Side-chain swaps in a minibinder modelled against a Bacillales GTP pyrophosphokinase

The starting design is an 86-residue minibinder that lays its second helix across a GTP pyrophosphokinase from Bacillales and pairs its third strand with the target's N-terminal strand. Nothing here comes from an assay: all structures and all effects on binding are computed predictions.

Target sequence, possibly a single domain of the enzyme: VRIVTSFIDDVYKLKEHIEQREDIRMIRVKDYIQDPKMSGYKSLHLIVETQVILSNEIIWVPAEIQIRTSAMDFWASTEHKLNYKYQGETIPEDAQQQLIELAKASSLMDKEMSRLRTKLLAN

Starting binder: MILTKEEALALYYELYKEGARKAKEAKKNGEKSLAEEANLFLQALMLEAAIDFVDEQEKKHPGEKEYKIEVEYSGDDMTVKIRIIQ

Co-folded model of the target and the binder:
């Protein structure tokens, strides 16, 4: 399951909401927003266990939640489509570098969205 | 699919019920994995978390922008989008 927000701060607010739930156990947090992957990929990954309710039994099953901004989601879904359509081969190094530069532009968009929110909506 | 909070809550109940139904059936049939059922419960719980988040934002900023919850599927993978609507 993936959750997409408009603002970086909302990513972490949603993480807090999820952490407070009794029906979810937080196992590990992978913060690729703070530490992006080499490809430029940014997202927050929550490795969790979720309750599965049977008639008289509750069990816990591993799951993953991904939380990201719209800009991160656009970049991630576009990169995935390009890699898939390139016949499963690694895309050329110059195209990889262009994707990294686009990831920097995506980060600037998130920064400017956060500034706009601060000016117009007040936290 | 763009949902009101009421419609999102209705979807939450449907996902939760379907997960419970499938989990009971899988257990009865002796299936070892409940990954599909866990995915349905996770979808329901994340939709509820999104509703709770929207409720919190609207309380903090009354009379400001409206929020919408959009749900998209790619196969079994659900994406919940929380959008500000003017």
């Amino acid at each position: 399951v993936r959750i997409v927000t408009s603002f970086i701060d909302d990513v972490y607010k949603l993480k807090e909401h999820i952490e407070q739930r009794e029906d979810i156990r937080m196992i590990r947090v992978k913060d690729y927003i703070q530490d992006p992957k080499m490809s430029g990929y940014k997202s927050l990954h929550l490795i969790v266990e979720t309750q599965v309710i049977l008639s008289n039994e509750i069990i816990w099953v591993p799951a993953e939640i991904q939380i990201r901004t719209s800009a991160m989601d656009f970049w991630a879904s576009t990169e995935h489509k390009l890699n898939y359509k390139y016949q499963g081969e690694t895309i050329p190094e110059d195209a990889q570098q262009q994707l990294i530069e686009l990831a920097k532009a995506s980060s600037l968009m998130d920064k400017e969205m956060s500034r706009l929110r601060t000016k117009l909506l007040a936290n | 699919m763009i949902l009101t909070k009421e419609e999102a809550l209705a979807l939450y109940y449907e996902l939760y019920k379907e997960g419970a139904r499938k989990a009971k059936e899988a257990k009865k049939n002796g299936e070892k994995s409940l990954a599909e059922e866990a995915n349905l419960f996770l979808q329901a719980l994340m939709l509820e978390a999104a509703i709770d988040f929207v409720d919190e934002q609207e309380k903090k900023h009354p009379g400001e922008k409206e929020y919408k919850i959009e749900v998209e599927y790619s196969g079994d993978d659900m994406t919940v989008k929380i959008r500000i609507i003017q």

On helix 2, binder Leu42 and Met46 cover a hydrophobic patch that includes target Val1, Ile3, Ile18, Ala63 and Ile65. Binder Leu45 lies against target Arg21, Asp23 and Ile24, and binder Phe53 against target Asp10, Lys13 and Leu14. Binder Met78, Val80 and Ile82 make backbone hydrogen bonds along target Arg2 to Val4. Each candidate below applies its swaps to the best design so far and is compared with it.

(1) E37I with A38V, both in helix 2, is expected to hurt binding. Binder Glu37 has no steady contact, and isoleucine there only grazes target Val52. Val38 rests on target Val61 as the alanine does. The added hydrophobic bulk thus finds little new surface, while the salt bridge from binder Lys27 to target Glu57 disappears. Neither swap is kept.

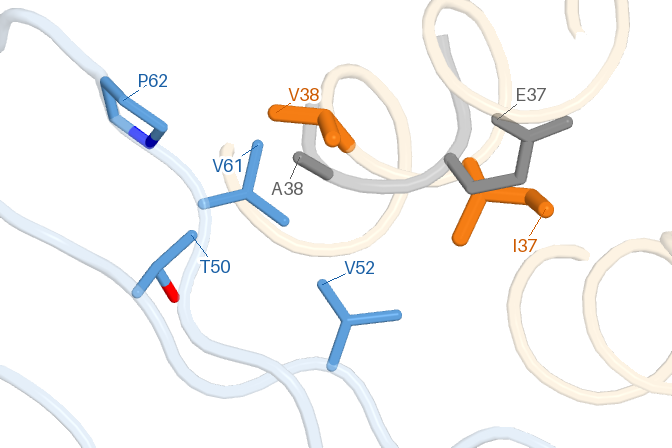
E37I and A38V near target Val52 and Val61, with old side chains in gray, new ones in orange and target residues in blue. Only one of the repeated predictions is pictured each time, with dashes for its possible hydrogen bonds; the text goes by what most predictions agree on, which may be fewer bonds.

(2) L42A with Q43E, again in helix 2, scores far below the starting design. Binder Leu42 fills the space between target Val1, Ala63 and Ile65, whereas alanine makes only glancing contacts. Glu43 still lies on target Val1. The binder shifts and its strand pairing rearranges. An underfilled hydrophobic patch is a likely cause, although the two swaps are not separated.

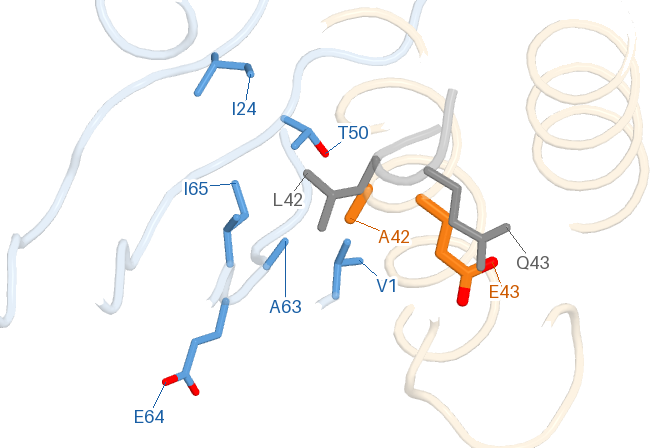
L42A and Q43E with target Val1, Thr50, Ala63 and Ile65.

(3) F53H in helix 2, together with M78L in the loop before strand 3, is predicted to destabilize the complex. The binder docks differently: His53 meets target Ile59, away from the phenylalanine's site on Asp10, Lys13 and Leu14, and Leu78 lacks the backbone bond to target Arg2. A smaller, more polar ring may suit that site less well, but either swap could drive the move.

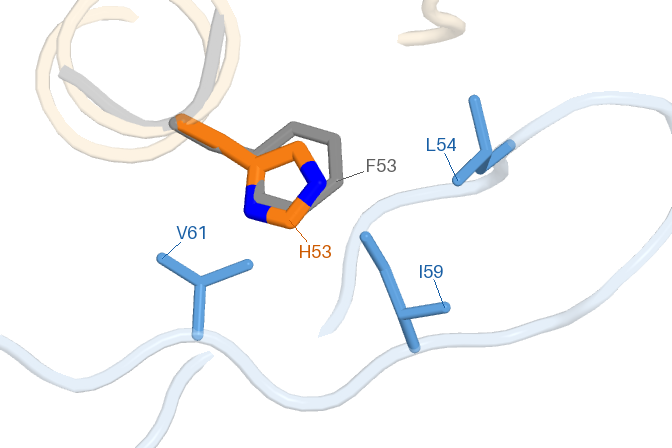
F53H near target Leu54, Ile59 and Val61, with the earlier binder superposed on the candidate's pose.

(4) The helix 2 pair L45M and A50Q is far inferior by the score. Binder Leu45 normally touches target Arg21, Asp23 and Ile24, and binder Ala50 has no steady partner. The candidate cannot be placed reliably on the target, so there are no new contacts from which to explain the loss.

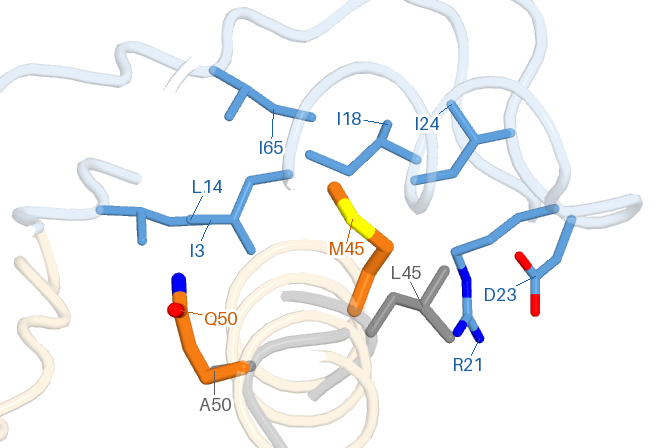
L45M and A50Q overlaid on the earlier design's pose, beside target Leu14, Arg21, Asp23 and Ile24.

(5) K27E, in helix 1, is expected to help binding. Binder Lys27 leans on target Leu54 and forms a salt bridge with target Glu57. Glutamate gives up that bridge but keeps the Leu54 contact and hydrogen-bonds to both the side chain and backbone of target Ser55. A carboxylate is a good acceptor for such donors, which plausibly outweighs the lost charge pair. This candidate becomes the best design so far.

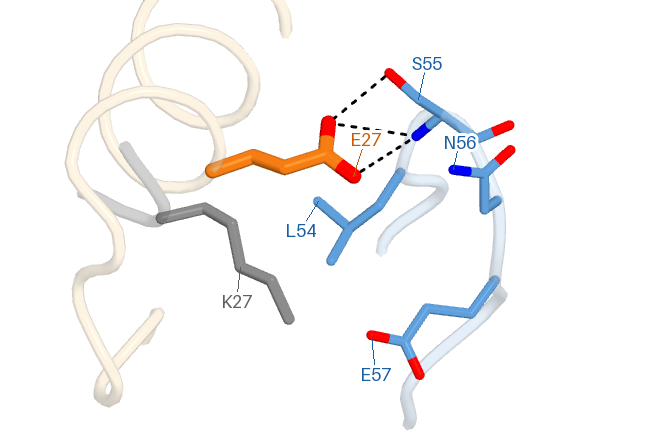
K27E beside the target segment from Leu54 to Glu57.

(6) K60R, at the end of helix 2, leaves the score essentially unchanged. Either side chain puts a positive charge near target Lys13, so the like-charge pairing persists. Small packing gains elsewhere bring no net predicted benefit, and the binder keeps Lys60.

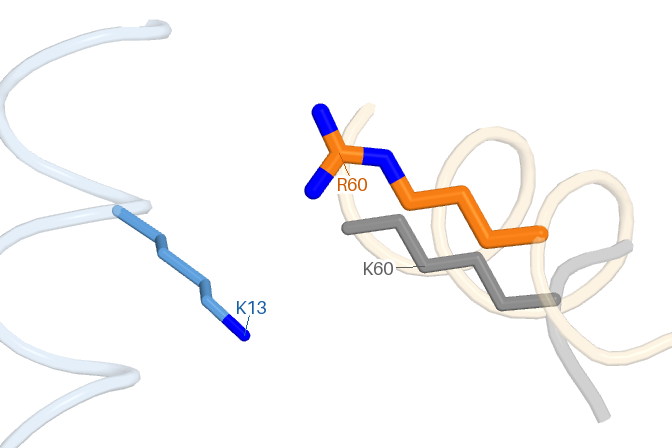
K60R next to target Lys13.

(7) Combining E27R in helix 1 with I82A in strand 3 is predicted to destabilize the complex severely. The swaps remove the carboxylate that binds target Ser55 and the side chain that rests on target Leu14. No dependable pose emerges, and this candidate alone cannot show which loss matters more.

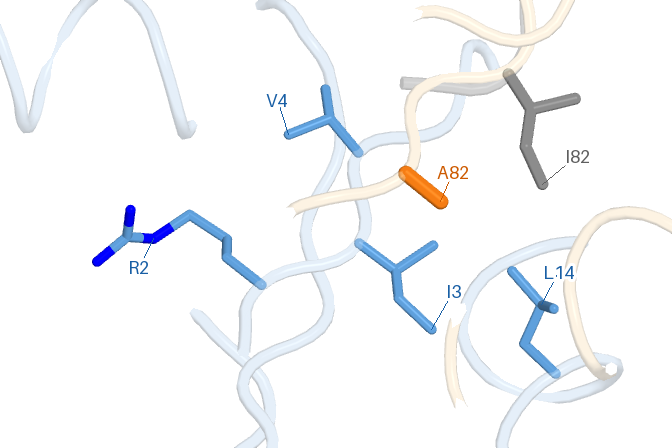
I82A overlaid on the earlier design's pose, with target Arg2, Ile3, Val4 and Leu14.

(8) E56A in helix 2 with V80Y in strand 3 scores far below the best design so far. Binder Glu56 hydrogen-bonds to target His17, and the Val80 backbone pairs with target Arg2 and Val4. The candidate sits differently, with neither new residue in steady contact. Alanine cannot make the side-chain bond and tyrosine may crowd the paired strands, but their shares are unknown.

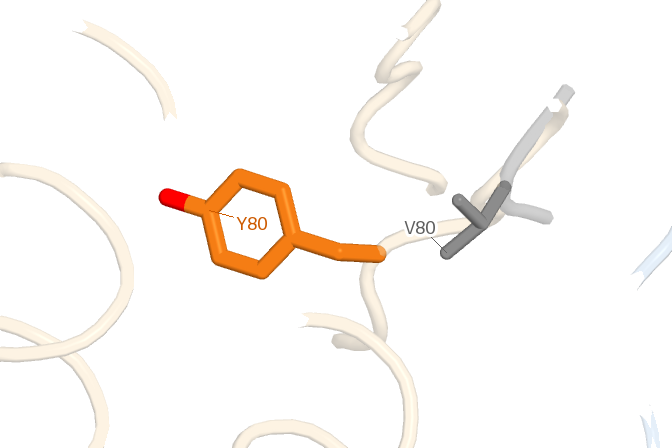
V80Y, with the earlier binder superposed on the candidate's pose.

(9) E27A alone is expected to hurt binding. Alanine is too short to reach target Leu54 or Ser55, so the glutamate's packing and hydrogen bonds both vanish. This supports the inference that binder Glu27 makes a useful hold on this target loop, and it stays.

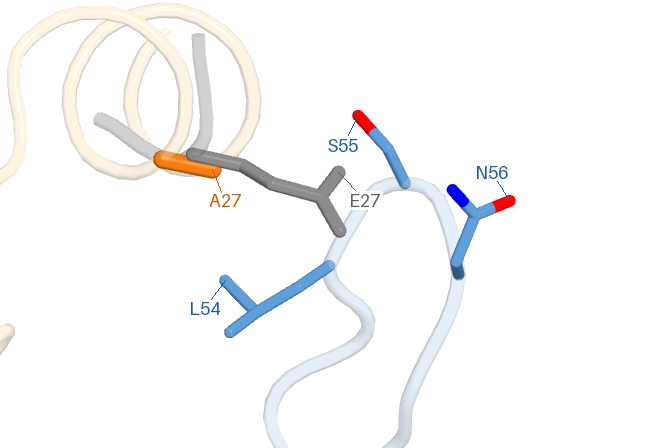
E27A with target Leu54, Ser55 and Asn56.

(10) On its own, I82A is far inferior by the score. Binder Ile82 bonds through its backbone to target Val4 while its side chain packs against target Leu14. With alanine the binder relocates, and this position pairs with target Ile53 instead. Alanine has the same backbone groups, so the larger, strand-favoring side chain probably holds the pairing in place. This swap could by itself account for much of the loss in candidate 7.

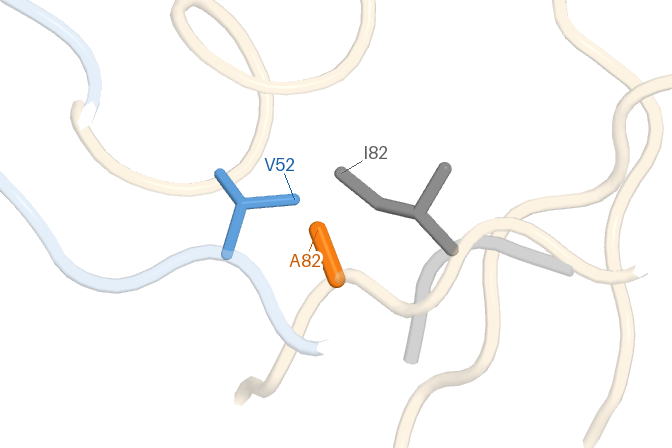
I82A near target Val52, with the earlier binder superposed on the candidate's pose.

(11) L45A with M46L, in the middle of helix 2, is expected to hurt binding badly. Binder Met46 reaches among target Val1, Ile3, Ile18 and Ile65, but Leu46 merely brushes target Asp23 and Thr50 to Val52. Ala45 lies on target Val1, away from the leucine's partners. The helix may need long side chains to seat here, though neither swap is tested alone.

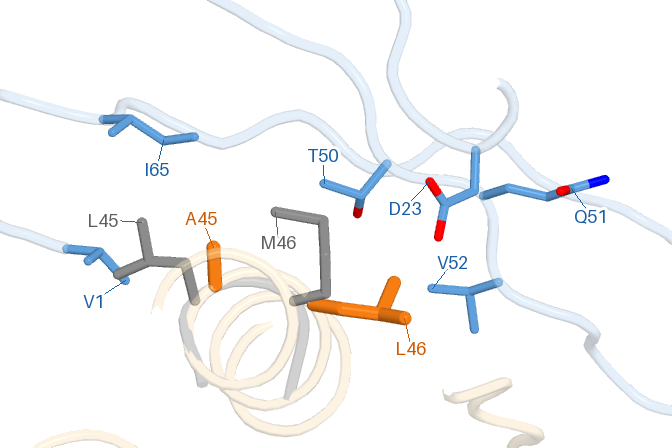
L45A and M46L near target Val1, Asp23 and Thr50 to Val52, with the earlier binder superposed on the candidate's pose.

(12) E27V in helix 1 with D52S in helix 2 scores below the best design so far. Binder Val27 retains contact with target Leu54 but cannot hydrogen-bond to Ser55. Binder Ser52 gains a bond to target His17, which the aspartate only skims. As with E27A, the result fits a need for polar bonding at position 27, although D52S may contribute.

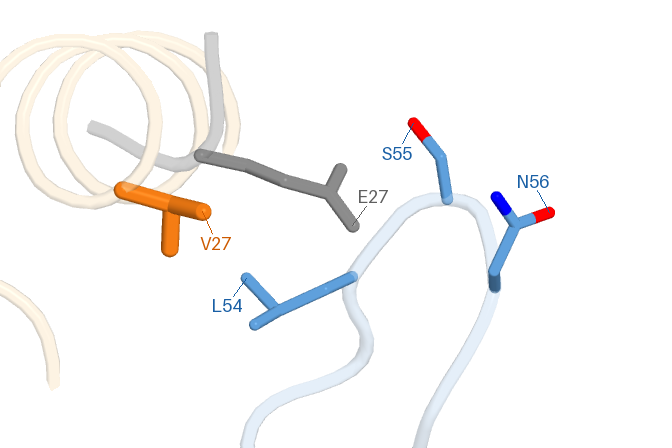
E27V with target Leu54, Ser55 and Asn56.

(13) A large destabilization of the complex is predicted for L45G in helix 2 with I82V in strand 3. In the altered pose, Gly45 scarcely reaches target Val1, and Val82 leaves target Val4 and Leu14 to pair with target Ile53 and Ser55. The move recalls I82A, but glycine also removes packing and tends to loosen helices, so valine cannot be blamed alone.

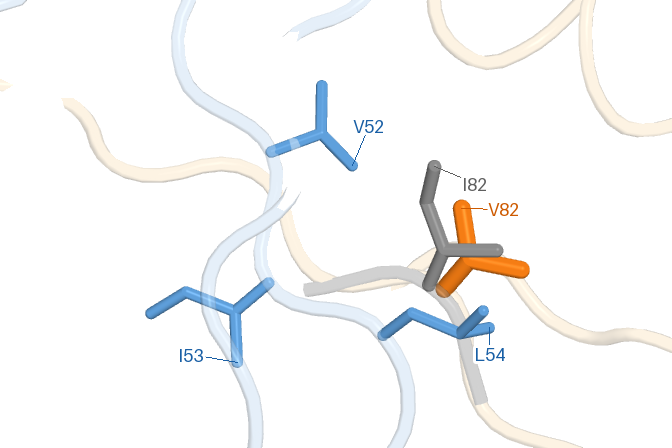
I82V near target Val52, Ile53 and Leu54, with the earlier binder superposed on the candidate's pose.

(14) A38E in helix 2 with D77S in the loop before strand 3 is inferior by the score. The binder takes another pose, in which Glu38 touches target Leu14 and hydrogen-bonds to target His17, while Ser77 lacks the aspartate's salt bridge to target Arg2. A charged group may fit poorly where Ala38 faces target Val61, although the lost bridge could also matter.

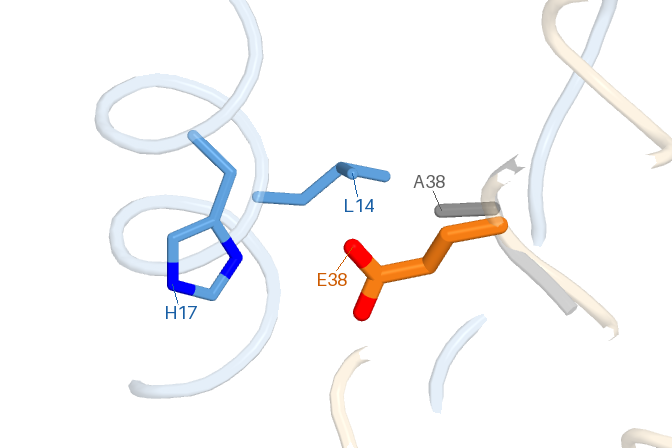
A38E near target Leu14 and His17, with the earlier binder superposed on the candidate's pose.

(15) Introducing A49G and D52G into helix 2 is expected to hurt binding. Binder Ala49 lightly touches target Leu14, Ile18 and Arg21, and binder Asp52 lightly touches target His17 and Arg21. The glycines make no steady contact. Since so little packing is lost, a more flexible helix may be part of the explanation.

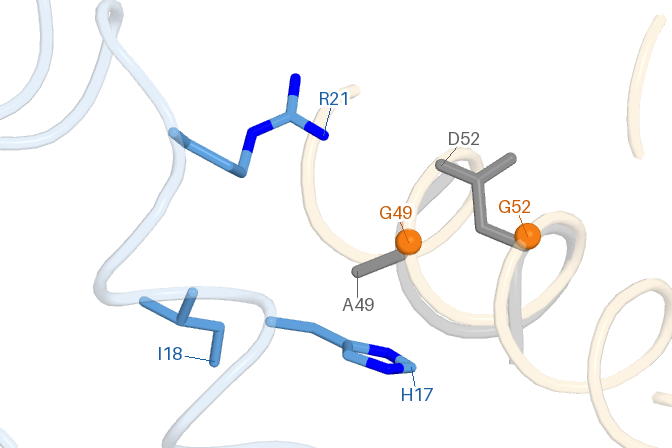
A49G and D52G facing target His17, Ile18 and Arg21.

(16) L45K with E48K, both in helix 2, is predicted to stabilize the complex. Binder Lys45 keeps the leucine's packing on target Arg21, Asp23 and Ile24, and adds hydrogen bonds to target Thr50 and the backbones of Asp23 and Gln51. Binder Lys48 forfeits the salt bridge to target Arg21 and hardly touches it. The contacts point to Lys45, whose stem packs while its tip donates bonds, but its effect is not isolated. Both swaps are carried forward.

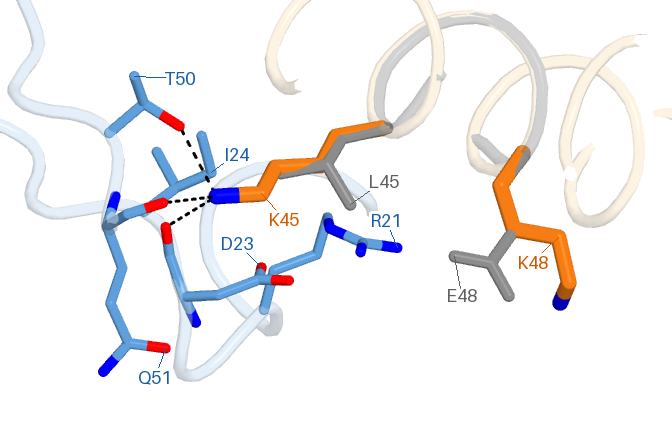
L45K and E48K with target Arg21, Asp23, Ile24, Thr50 and Gln51.

(17) K45R in helix 2 with V80M in strand 3 is superior by the score. Binder Arg45 keeps the bonds to target Thr50 and Gln51 and forms a salt bridge with target Asp23, despite the nearby positive Arg21. Binder Met80 packs on target Val1 and retains the backbone bond to Arg2, though not to Val4. Binder residues 77 to 79 lose their polar links to target Arg2, while Leu34, Leu42 and Met46 of the binder extend their packing. Either swap may supply the gain, and both enter the best design so far.

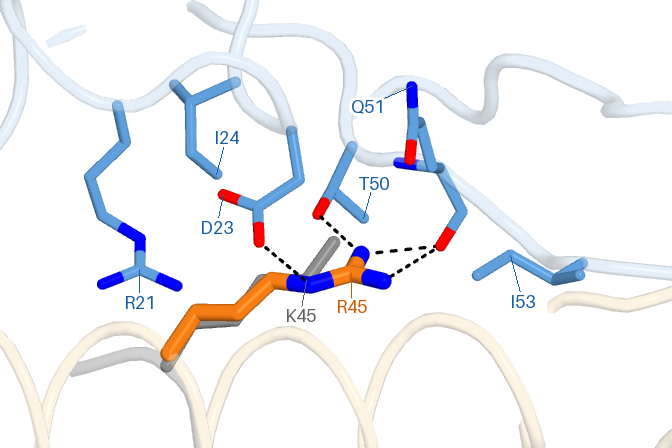
K45R among target Arg21, Asp23, Thr50 and Gln51.

(18) A50N, in helix 2, scores about level with the best design so far. Alanine just reaches target Leu14, and asparagine brushes Ile3 as well without forming a hydrogen bond. Binder Ile84 loses its contacts with target Val4 and Leu14. The swap appears tolerated but is not adopted.

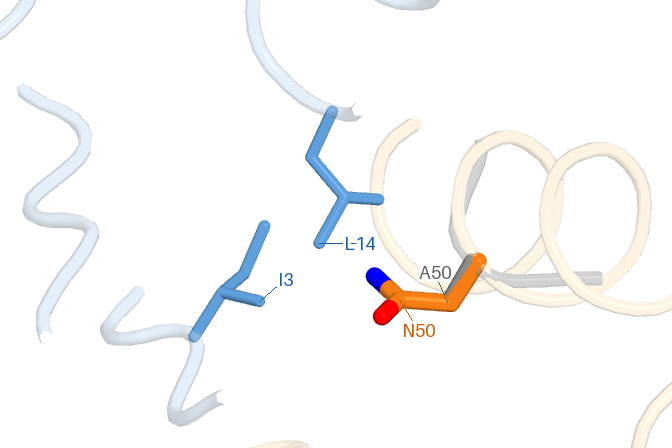
A50N near target Ile3 and Leu14.

(19) L34Q, in the loop before helix 2, with L42S in that helix is predicted to destabilize the complex. Binder Gln34 loses the leucine's packing on target Val52 and Ile59, and Ser42 only skims the patch around target Val1 and Ala63. Binder Glu27 also loses its bonds to target Ser55. Both swaps put polar groups against largely nonpolar surface, a likely reason for the decline, and neither is kept.

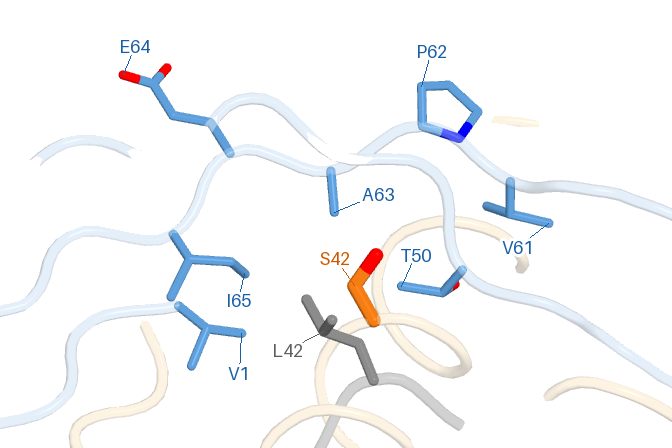
L42S with target Val1, Thr50, Val61, Ala63 and Ile65.

The best design overall is candidate 17, which differs from the start by K27E, L45R, E48K and V80M. It scores far above the starting design, and its interface is predicted with confidence.

Final binder: MILTKEEALALYYELYKEGARKAKEAEKNGEKSLAEEANLFLQARMLKAAIDFVDEQEKKHPGEKEYKIEVEYSGDDMTMKIRIIQ

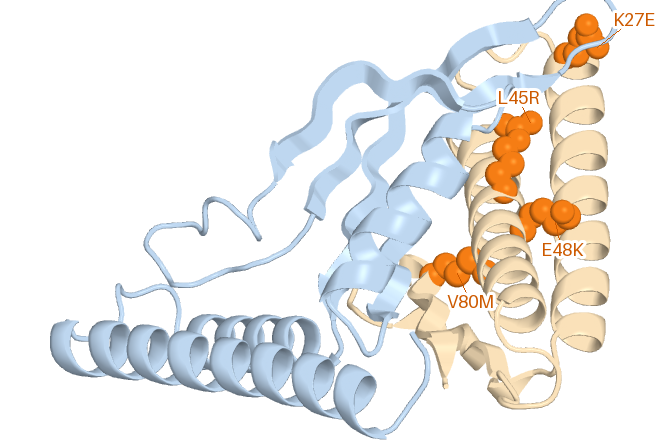
The final complex, with the target in pale blue, the binder in pale orange and the side chains that differ from the start as orange spheres.

Against this target, the predictions favor a hydrophobic helix face beside a well-anchored strand. Binder Leu42 and Met46 cover the patch around target Val1 and Ile65, Phe53 lies on target Leu14 and its neighbors, and Leu34, Ala38 and Phe41 meet target Val52, Ile59 and Val61. The strand pairs with target Arg2 to Val4, with methionine accepted at binder position 80 and isoleucine strongly preferred to alanine at 82. Around this core, the predictions favor a hydrogen-bond acceptor, glutamate, at binder position 27 for target Ser55, and a long, positive donor at 45 for target Asp23, Thr50 and Gln51.

They disfavor small or polar replacements for the packing residues, glycines in helix 2, and nonpolar side chains at position 27. Salt bridges alone are a poor guide, since each improving candidate gives one up. The single swaps at positions 27 and 82 provide the firmest evidence, while the other preferences rest on paired swaps and modelled contacts.